# An antibody Fv against a cytochrome c biogenesis protein

Target, a cytochrome c biogenesis protein from Flavobacteriaceae: MNKLSLIILIVIFISCKNESKNPESNEENVKSEILSSNSNKEKVKTNTSLKIVEPVKWTTKTNQISETDYELIIVANIEDDYHLYSQKVPENGPLPTVFIFEENDDYDLVGTTSEEEGRTTHDPTFDMEIKSFKNKAVFKQLVKMKKKNSKIMAEIEFMSCNDSQCLTGYSDIEFQI

Starting heavy and light chains, each numbered sequentially: VH: QVQLQESGPGLVKPSETLSLTCTVSGFFVSDANLHWVRQAPGKGLEWLGVIYPMGETNYNTPFTSRLTISVDTSKNQFSLKLSSVTAADTAVYYCARLTVRMDNHWGQGTLVTVSS VL: EIVLTQSPDFQSVTPKEKVTITCRASQSVSTDLHWYQQKPDQSPKLLIKHATELVSGIPSRFSGSGSGTDFTLTINSLEAEDAATYYCQQTFQPEWTFGQGTKLEIK

A model of the two together, with the target as the first chain:
């Protein structure tokens, strides 16, 4: 556990987020969650006339491995000038991508959610080396089904940044088996 | 039904380690963001840290040298250890499952007193 | 660290009156600002999420407004049961922070 070295990042982190997310006019940046995939409809709405930025859109599919074993495939589609952070980030870095599967007696999770290699580079916003993805990121979760014709539901929490701003978001996803 | 309950000693001596356990039901500790928050008597709420499903942690900066949050998947529990405690660490400690969408579940809280 | 400053620290209020509590963030938190009510010896109770969304089961006399750095919690017609301490919280970035609290008492 690294308990040091993050004080500098807090200062950088604070200054990176100041002005781009709080326009003084009544045209405000609403979090991109409002217009993301159909599973994102639960995100905060403050004004329907606001400009909407959705840097990450999520899609899903499944791959059957055996009669009971499936691979859940989760795809992040990322706007050209944005990047999405890995599930593993340094302490006091950005919000990691987090997958939260609803407990259900119809299936068991097998292991943890995997991710692609991505790119680990210096992130000027956080002043640290952070693994991230551009354009597209693929995540996979193995499950063992105990019952046919079942629905698997999960929530995604994430952060995506470009040179100007960082946006937090969440999305609901589901899989029909 | 998501439920969380704190347990541990209510009294800890100065310089020792405060150790609390949160027992959860209705979800697996490995599949949730798990938080500790505290509140000193007569004071406001203070976020201590989080452990994510993959085991990564993020701690409130003043606590990074003293705080450890960990998970025991076999018991479906997660824990708090705060080393080198002083009277300033006297507080009610809450475990919680908190989400960005604010679908939150809190434990009832447990008072820990740091005294000789 | 994003510092949240509430105003006022304390207010004594007559029933049926309108109460306004403000929260100012040291930098923009977009709409990731939430309001809690806490009564003595109880866990915090979420009232308003994402600046303006009333939580299911919370009385409609509670409302929230704002975005960016300036946020307001409003209690439109105060009830005796609303005597409590109120906290704002940001979840925009890790190291989640709370405001220092606003205590409301009934005259």
């Amino acid at each position: 556990m690294n308990k040091l070295s993050l004080i500098i990042l807090i200062v950088i982190f604070i200054s990176c987020k100041n002005e781009s997310k709080n326009p003084e006019s009544n045209e405000e940046n609403v979090k991109s969650e409002i217009l993301s995939s159909n599973s994102n409809k639960e995100k905060v709405k403050t004004n329907t006339s606001l400009k909407i930025v959705e840097p990450v859109k999520w899609t899903t599919k499944t791959n059957q491995i055996s009669e009971t074993d499936y691979e859940l495939i989760i795809v992040a589609n990322i706007e050209d000038d944005y990047h999405l952070y890995s599930q593993k980030v340094p302490e006091n870095g950005p919000l990691p991508t987090v997958f939260i599967f609803e407990e259900n007696d119809d299936y068991d999770l097998v292991g943890t959610t995997s991710e692609e290699e991505g790119r680990t580079t210096h992130d000027p916003t956080f002043d640290m080396e952070i693994k991230s993805f551009k354009n597209k990121a693929v995540f996979k979760q193995l499950v063992k089904m105990k019952k046919k014709n079942s629905k698997i539901m999960a929530e995604i929490e994430f952060m995506s940044c470009n040179d100007s701003q960082c946006l937090t978001g969440y999305s609901d996803i589901e899989f029909q088996i | 039904q998501v439920q969380l309950q704190e347990s541990g000693p209510g009294l800890v001596k100065p310089s020792e380690t405060l150790s609390l356990t949160c027992t959860v039901s209705g979800f697996f500790v490995s599949d949730a963001n798990l938080h500790w928050v505290r509140q000193a008597p007569g004071k406001g709420l203070e976020w201590l840290g989080v452990i994510y499903p993959m085991g990564e942690t993020n701690y409130n900066t003043p606590f990074t040298s003293r705080l450890t949050i960990s998970v025991d998947t076999s018991k479906n529990q997660f824990s708090l250890k705060l080393s080198s405690v002083t009277a300033a660490d006297t507080a009610v400690y809450y475990c919680a499952r908190l989400t960005v969408r604010m679908d939150n579940h809190w434990g009832q809280g447990t008072l820990v007193t740091v005294s000789s | 660290e994003i510092v949240l400053t509430q105003s006022p620290d304390f207010q004594s209020v007559t029933p049926k009156e309108k109460v306004t509590i403000t929260c100012r963030a040291s930098q923009s938190v977009s709409t990731d600002l939430h309001w809690y009510q806490q009564k003595p010896d109880q866990s915090p109770k979420l009232l308003i999420k994402h600046a303006t969304e009333l939580v299911s089961g919370i009385p409609s006399r509670f409302s929230g407004s704002g975005s960016g750095t300036d946020f307001t919690l409003t209690i439109n017609s105060l009830e005796a049961e609303d005597a409590a301490t109120y906290y704002c919280q940001q979840t925009f970035q890790p190291e989640w922070t709370f405001g220092q609290g606003t205590k409301l008492e009934i005259k």

All structures and effects on binding here are computed rather than measured, and reflect how a structure prediction model judges the interface.

## The heavy-chain loops

What does heavy N58->K do to the starting design?

Predicted binding is much stronger, and the mutation is carried forward. In CDR-H2, the asparagine only grazes target E91, N92 and G93, and the lysine only grazes target L95. The antibody settles differently, bringing heavy M54 against target T112, but the contacts at position 58 do not explain so large a gain.

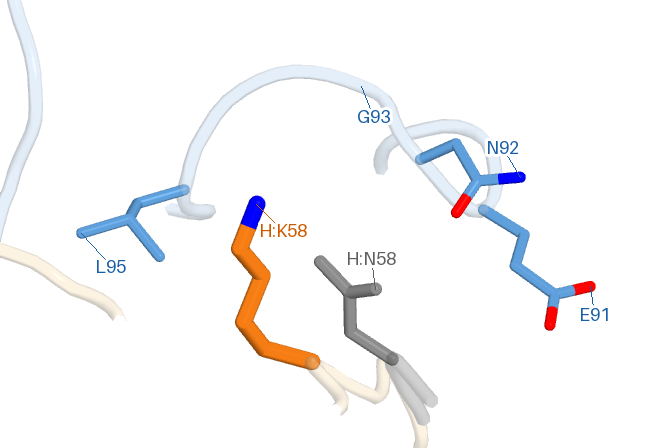
Heavy N58->K near target E91, N92, G93 and L95, with the old side chain in gray, the new one in orange and target residues in blue. These views use one predicted model apiece and draw its polar contacts as dashes; the text counts only contacts that most of the models share.

How does heavy V100->L, in CDR-H3, compare with the best design so far?

The mutant ranks higher and takes its place. The valine rests against target Y170 and makes backbone hydrogen bonds to target E155 and E157. Leucine gives up the bond to E155, keeps the rest and adds packing against E157, so its longer side chain may fit this strand surface better. In the adjusted pose, heavy Y52 also meets target L95, and heavy K58 hydrogen-bonds to the backbone of target E91 and G93.

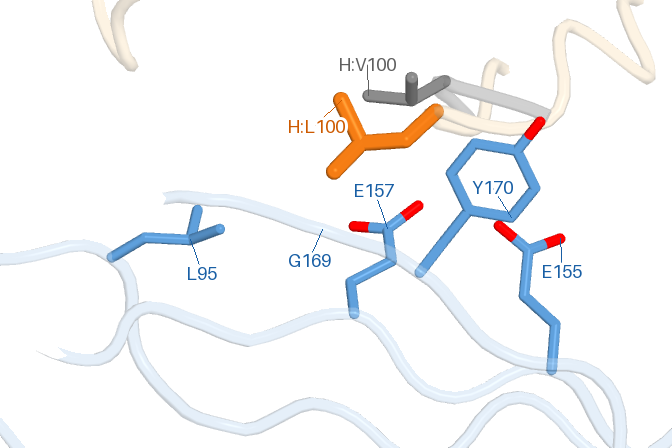
Heavy V100->L near target E155, E157 and Y170, with the old binder laid onto the new pose.

What follows from reversing a charge in CDR-H1 with heavy D31->R?

The calculation favors this mutation, and it is kept. Aspartate hardly reaches target I100, F101, E103 and L109. Arginine lies against E103 and L109 and hydrogen-bonds to the backbone of target E102. Either its length or its positive charge could plausibly suit this partly acidic, partly nonpolar patch.

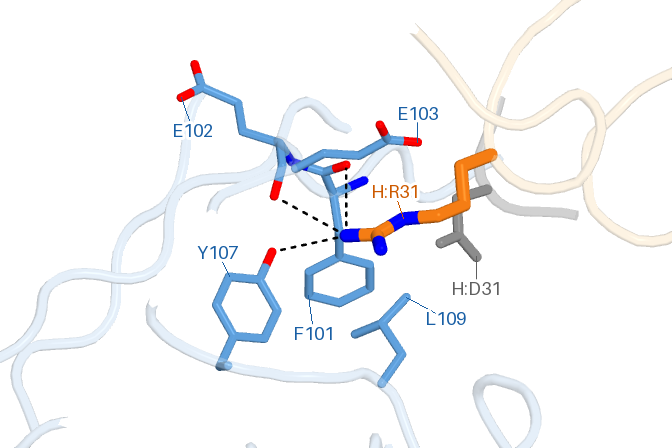
Heavy D31->R beside target F101, E102, E103 and L109.

And if that position becomes nonpolar, with heavy R31->L?

Predicted binding is about the same, so arginine stays. Leucine contacts target F101, E103 and L109, while the hydrogen bond to target E102 disappears, as does the backbone bond from heavy F28 to target E103. Since an uncharged residue does as well, packing or removal of the aspartate probably matters more here than a positive charge.

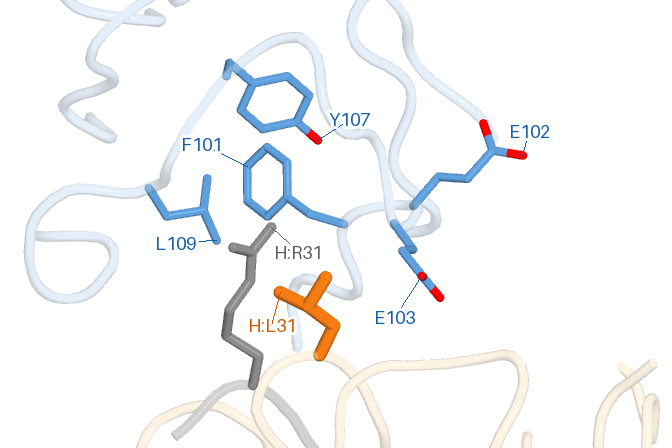
Heavy R31->L beside target F101, E102, E103 and L109.

What is the effect of heavy F28->R, in the same loop?

The ranking hardly moves, and phenylalanine is retained. Both residues lie against target E103 and form a backbone hydrogen bond with it. Arginine makes no salt bridge with that glutamate, and a new contact between heavy N33 and target I100 brings no evident net benefit.

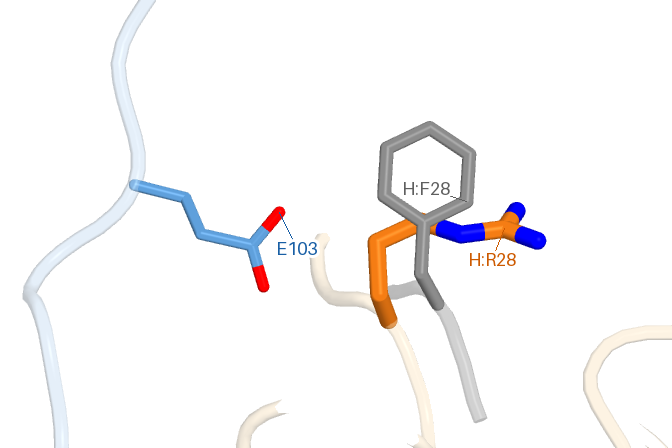
Heavy F28->R next to target E103.

## Around the target loop from E91 to L95

How does the pair heavy K58->N + light E95->P fare?

It ranks higher and becomes the best design so far. Heavy position 58 returns to asparagine, trading hydrogen bonds with the backbone of target E91 and G93 for faint contact with E91 and N92. Light E95 has no stable partner on the target, and the proline just brushes target N92.

As the antibody repositions, heavy T61 hydrogen-bonds to target N92, heavy L100 meets target L95 and light F92 meets target C166, while light P94 leaves target M159. Proline may stiffen CDR-L3 or help by removing a charge near an acidic target, but neither mutation is tested alone in this design, so the gain belongs to the pair.

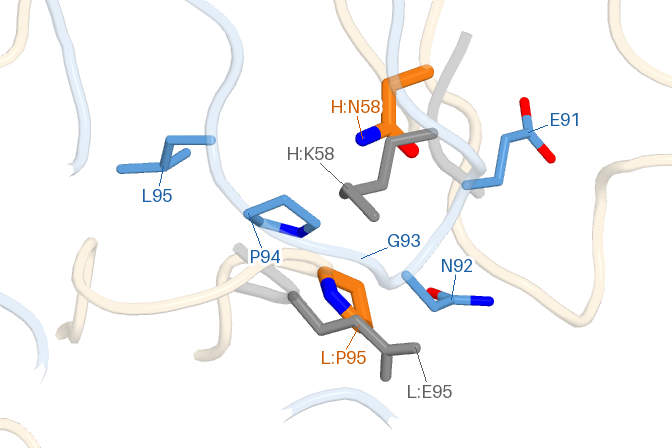
Heavy K58->N + light E95->P by target E91, N92 and G93.

What happens at the neighboring position with light P94->L?

The calculation has no clear preference, and proline remains. Either side chain sits against target L95, which suggests that both supply enough nonpolar surface. The mutant also brings heavy T64 against target E91.

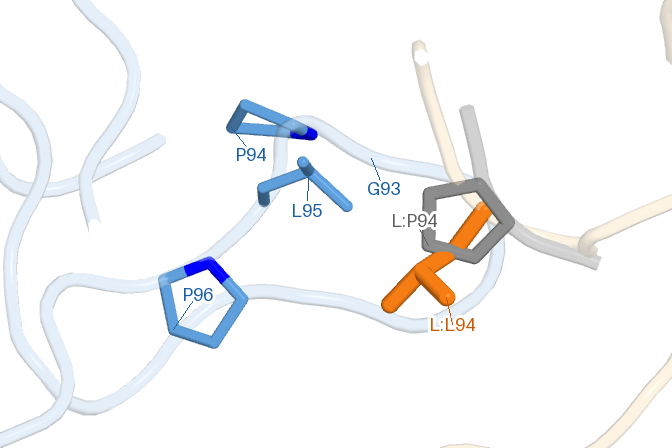
Light P94->L by target P94, L95 and P96.

## The heavy chain and the target's acidic residues

Where does heavy F28->H + heavy R101->L rank?

It ranks lower than the best design so far, and neither mutation is kept. Histidine preserves the contacts with target E103 and adds a hydrogen bond to it. At heavy 101, leucine touches target E155 and Y170 but cannot replace arginine's salt bridges to target E155 and D172. Heavy Y59 also loses its backbone bond to target E91, and light F92 parts from target C166. The missing salt bridges are a likely cause, though this mutant does not separate the two mutations.

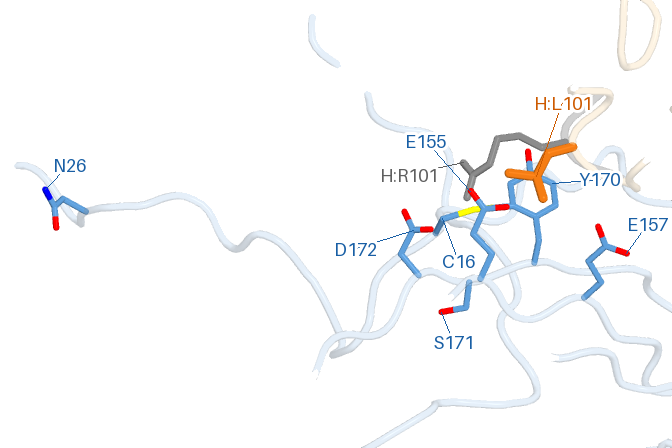
Heavy R101->L among target E155, E157, Y170 and D172.

Does heavy Y59->E change predicted binding?

Not appreciably, so tyrosine stays. The backbone hydrogen bond to target E91 survives, although the new glutamate puts a like charge close to that residue. A bond made through the main chain may explain why such different side chains are tolerated.

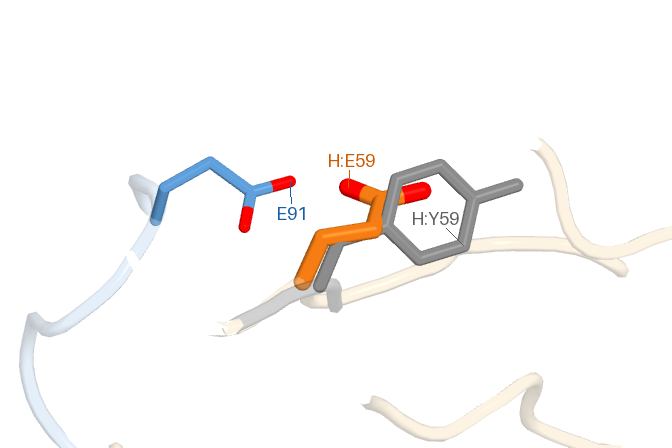
Heavy Y59->E next to target E91.

What does the calculation make of heavy R101->V?

It strongly disfavors the mutant, which is dropped. Valine contacts target E155 and D172 and makes a backbone hydrogen bond to E155, but arginine's salt bridges and its packing against target Y170 are gone.

The wider interface rearranges too. Heavy Y59, T61 and L100 lose their respective contacts with target E91, N92 and L95. New ones, from heavy M54 to target K88, heavy L100 to target Y170 and light F92 to target T168, do not compensate. Both mutants with a nonpolar residue at heavy 101 rank lower, suggesting that this acidic pair needs a long, positive partner.

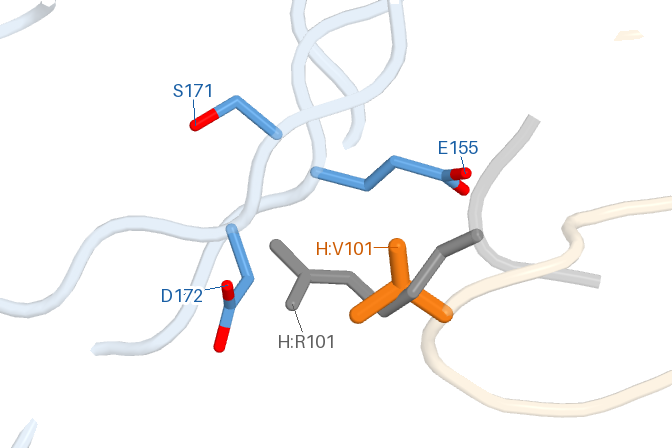
Heavy R101->V near target E155, S171 and D172, with the old binder laid onto the new pose.

How does heavy N33->L, a swap between side chains of similar size, turn out?

Predicted binding is weaker, and asparagine is retained. Its hydrogen bond to target E157 gives way to leucine's packing against target V98 and I100. Heavy M54 gains contact with target K88, while heavy Y59 loses its backbone bond to target E91. The polar link to the glutamate seems to be worth more than the added nonpolar contact.

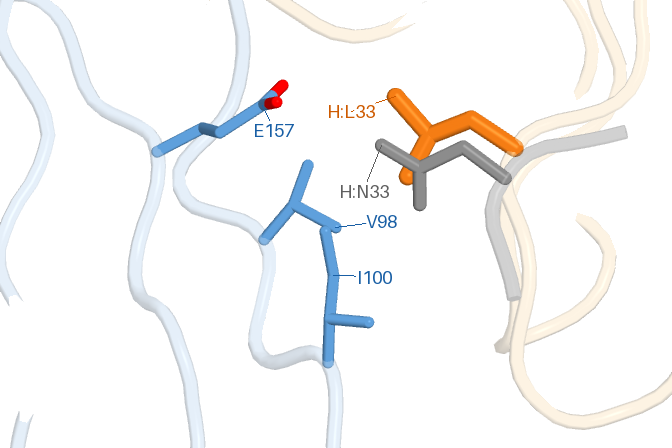
Heavy N33->L among target V98, I100 and E157.

## Packing contacts in CDR-H2, CDR-L3 and CDR-H1

What comes of heavy M54->N?

Predicted binding is stronger, making this the best design so far. Methionine lies against target Q87 and T112, whereas asparagine keeps only T112 in a somewhat altered pose. A small polar residue may suit these polar neighbors, but no new contact accounts for the gain.

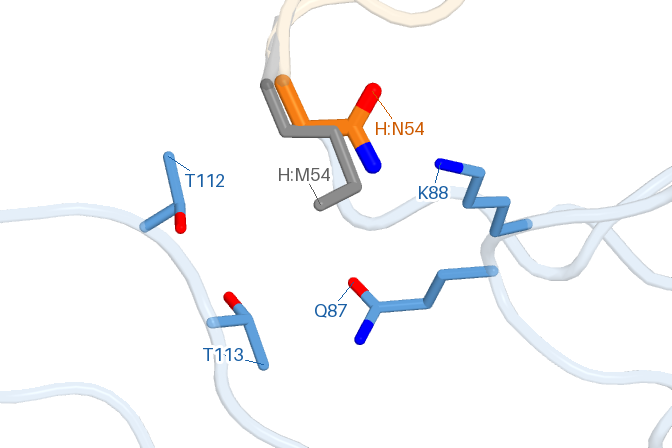
Heavy M54->N near target Q87, K88 and T112.

How does the design respond to light Q93->G + light P95->S?

It ranks about level, and the pair is not adopted. Glycine loses glutamine's packing against target F126 and only skims target L95. Serine has little contact with target N92, against which the proline rests in the best design so far. Light P94 picks up contact with N92, which may offset those losses.

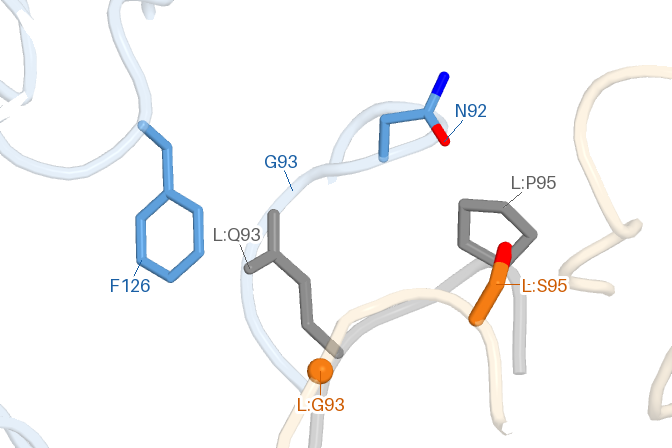
Light Q93->G + light P95->S near target N92, G93 and F126.

What does heavy F28->S do?

Predicted binding is essentially unchanged, and phenylalanine stays. Serine scarcely reaches target E103, losing both the packing and the backbone hydrogen bond. Those contacts therefore appear to contribute little.

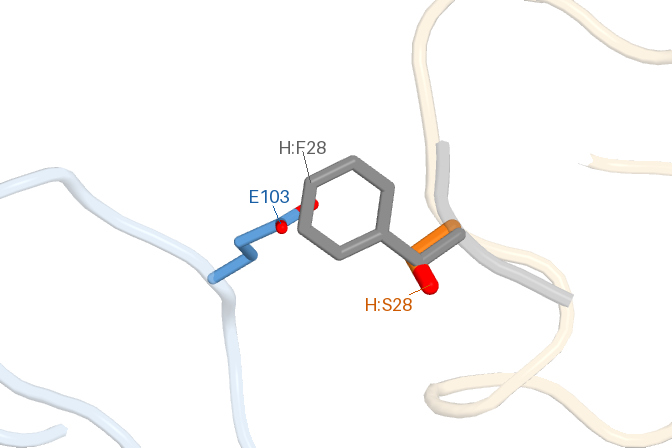
Heavy F28->S next to target E103.

## The whole interface

The best design overall carries heavy D31->R + heavy M54->N + heavy V100->L + light E95->P, with heavy 58 back at its starting asparagine. Its predicted binding is much stronger than that of the start, and its interface is modelled with confidence.

Its sequences are: VH: QVQLQESGPGLVKPSETLSLTCTVSGFFVSRANLHWVRQAPGKGLEWLGVIYPNGETNYNTPFTSRLTISVDTSKNQFSLKLSSVTAADTAVYYCARLTLRMDNHWGQGTLVTVSS VL: EIVLTQSPDFQSVTPKEKVTITCRASQSVSTDLHWYQQKPDQSPKLLIKHATELVSGIPSRFSGSGSGTDFTLTINSLEAEDAATYYCQQTFQPPWTFGQGTKLEIK

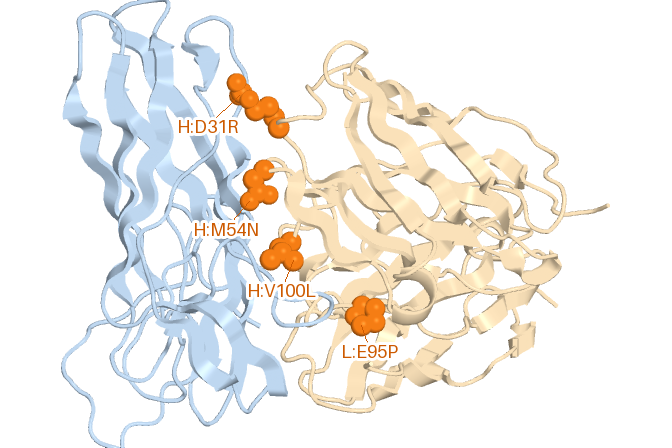
The whole final complex, with the target in pale blue, the binder in pale orange and side chains that differ from the start as orange spheres.

Above all, the predictions favor a binder that complements the target's acidic strand residues. That means arginine at heavy 101 to bridge target E155 and D172, and a hydrogen-bonding residue such as asparagine at heavy 33 for target E157. Leucine is preferred to valine at heavy 100, where it contacts target L95 and E157. Heavy 31 does well with a side chain long enough to lie against target F101, E103 and L109, whether arginine or leucine, and heavy 54 does better with asparagine than methionine.

Heavy Y52 and P53 against target V98, light H50 against target Y170, and light D32 at target K3 and T168 support the modelled interface, though no mutant tests them. Heavy 28 and 59 and light 93 to 95 show some tolerance for substitution. The calculation argues against aspartate at heavy 31 and, most clearly, against exchanging the polar contacts of heavy 33 and 101 for nonpolar packing.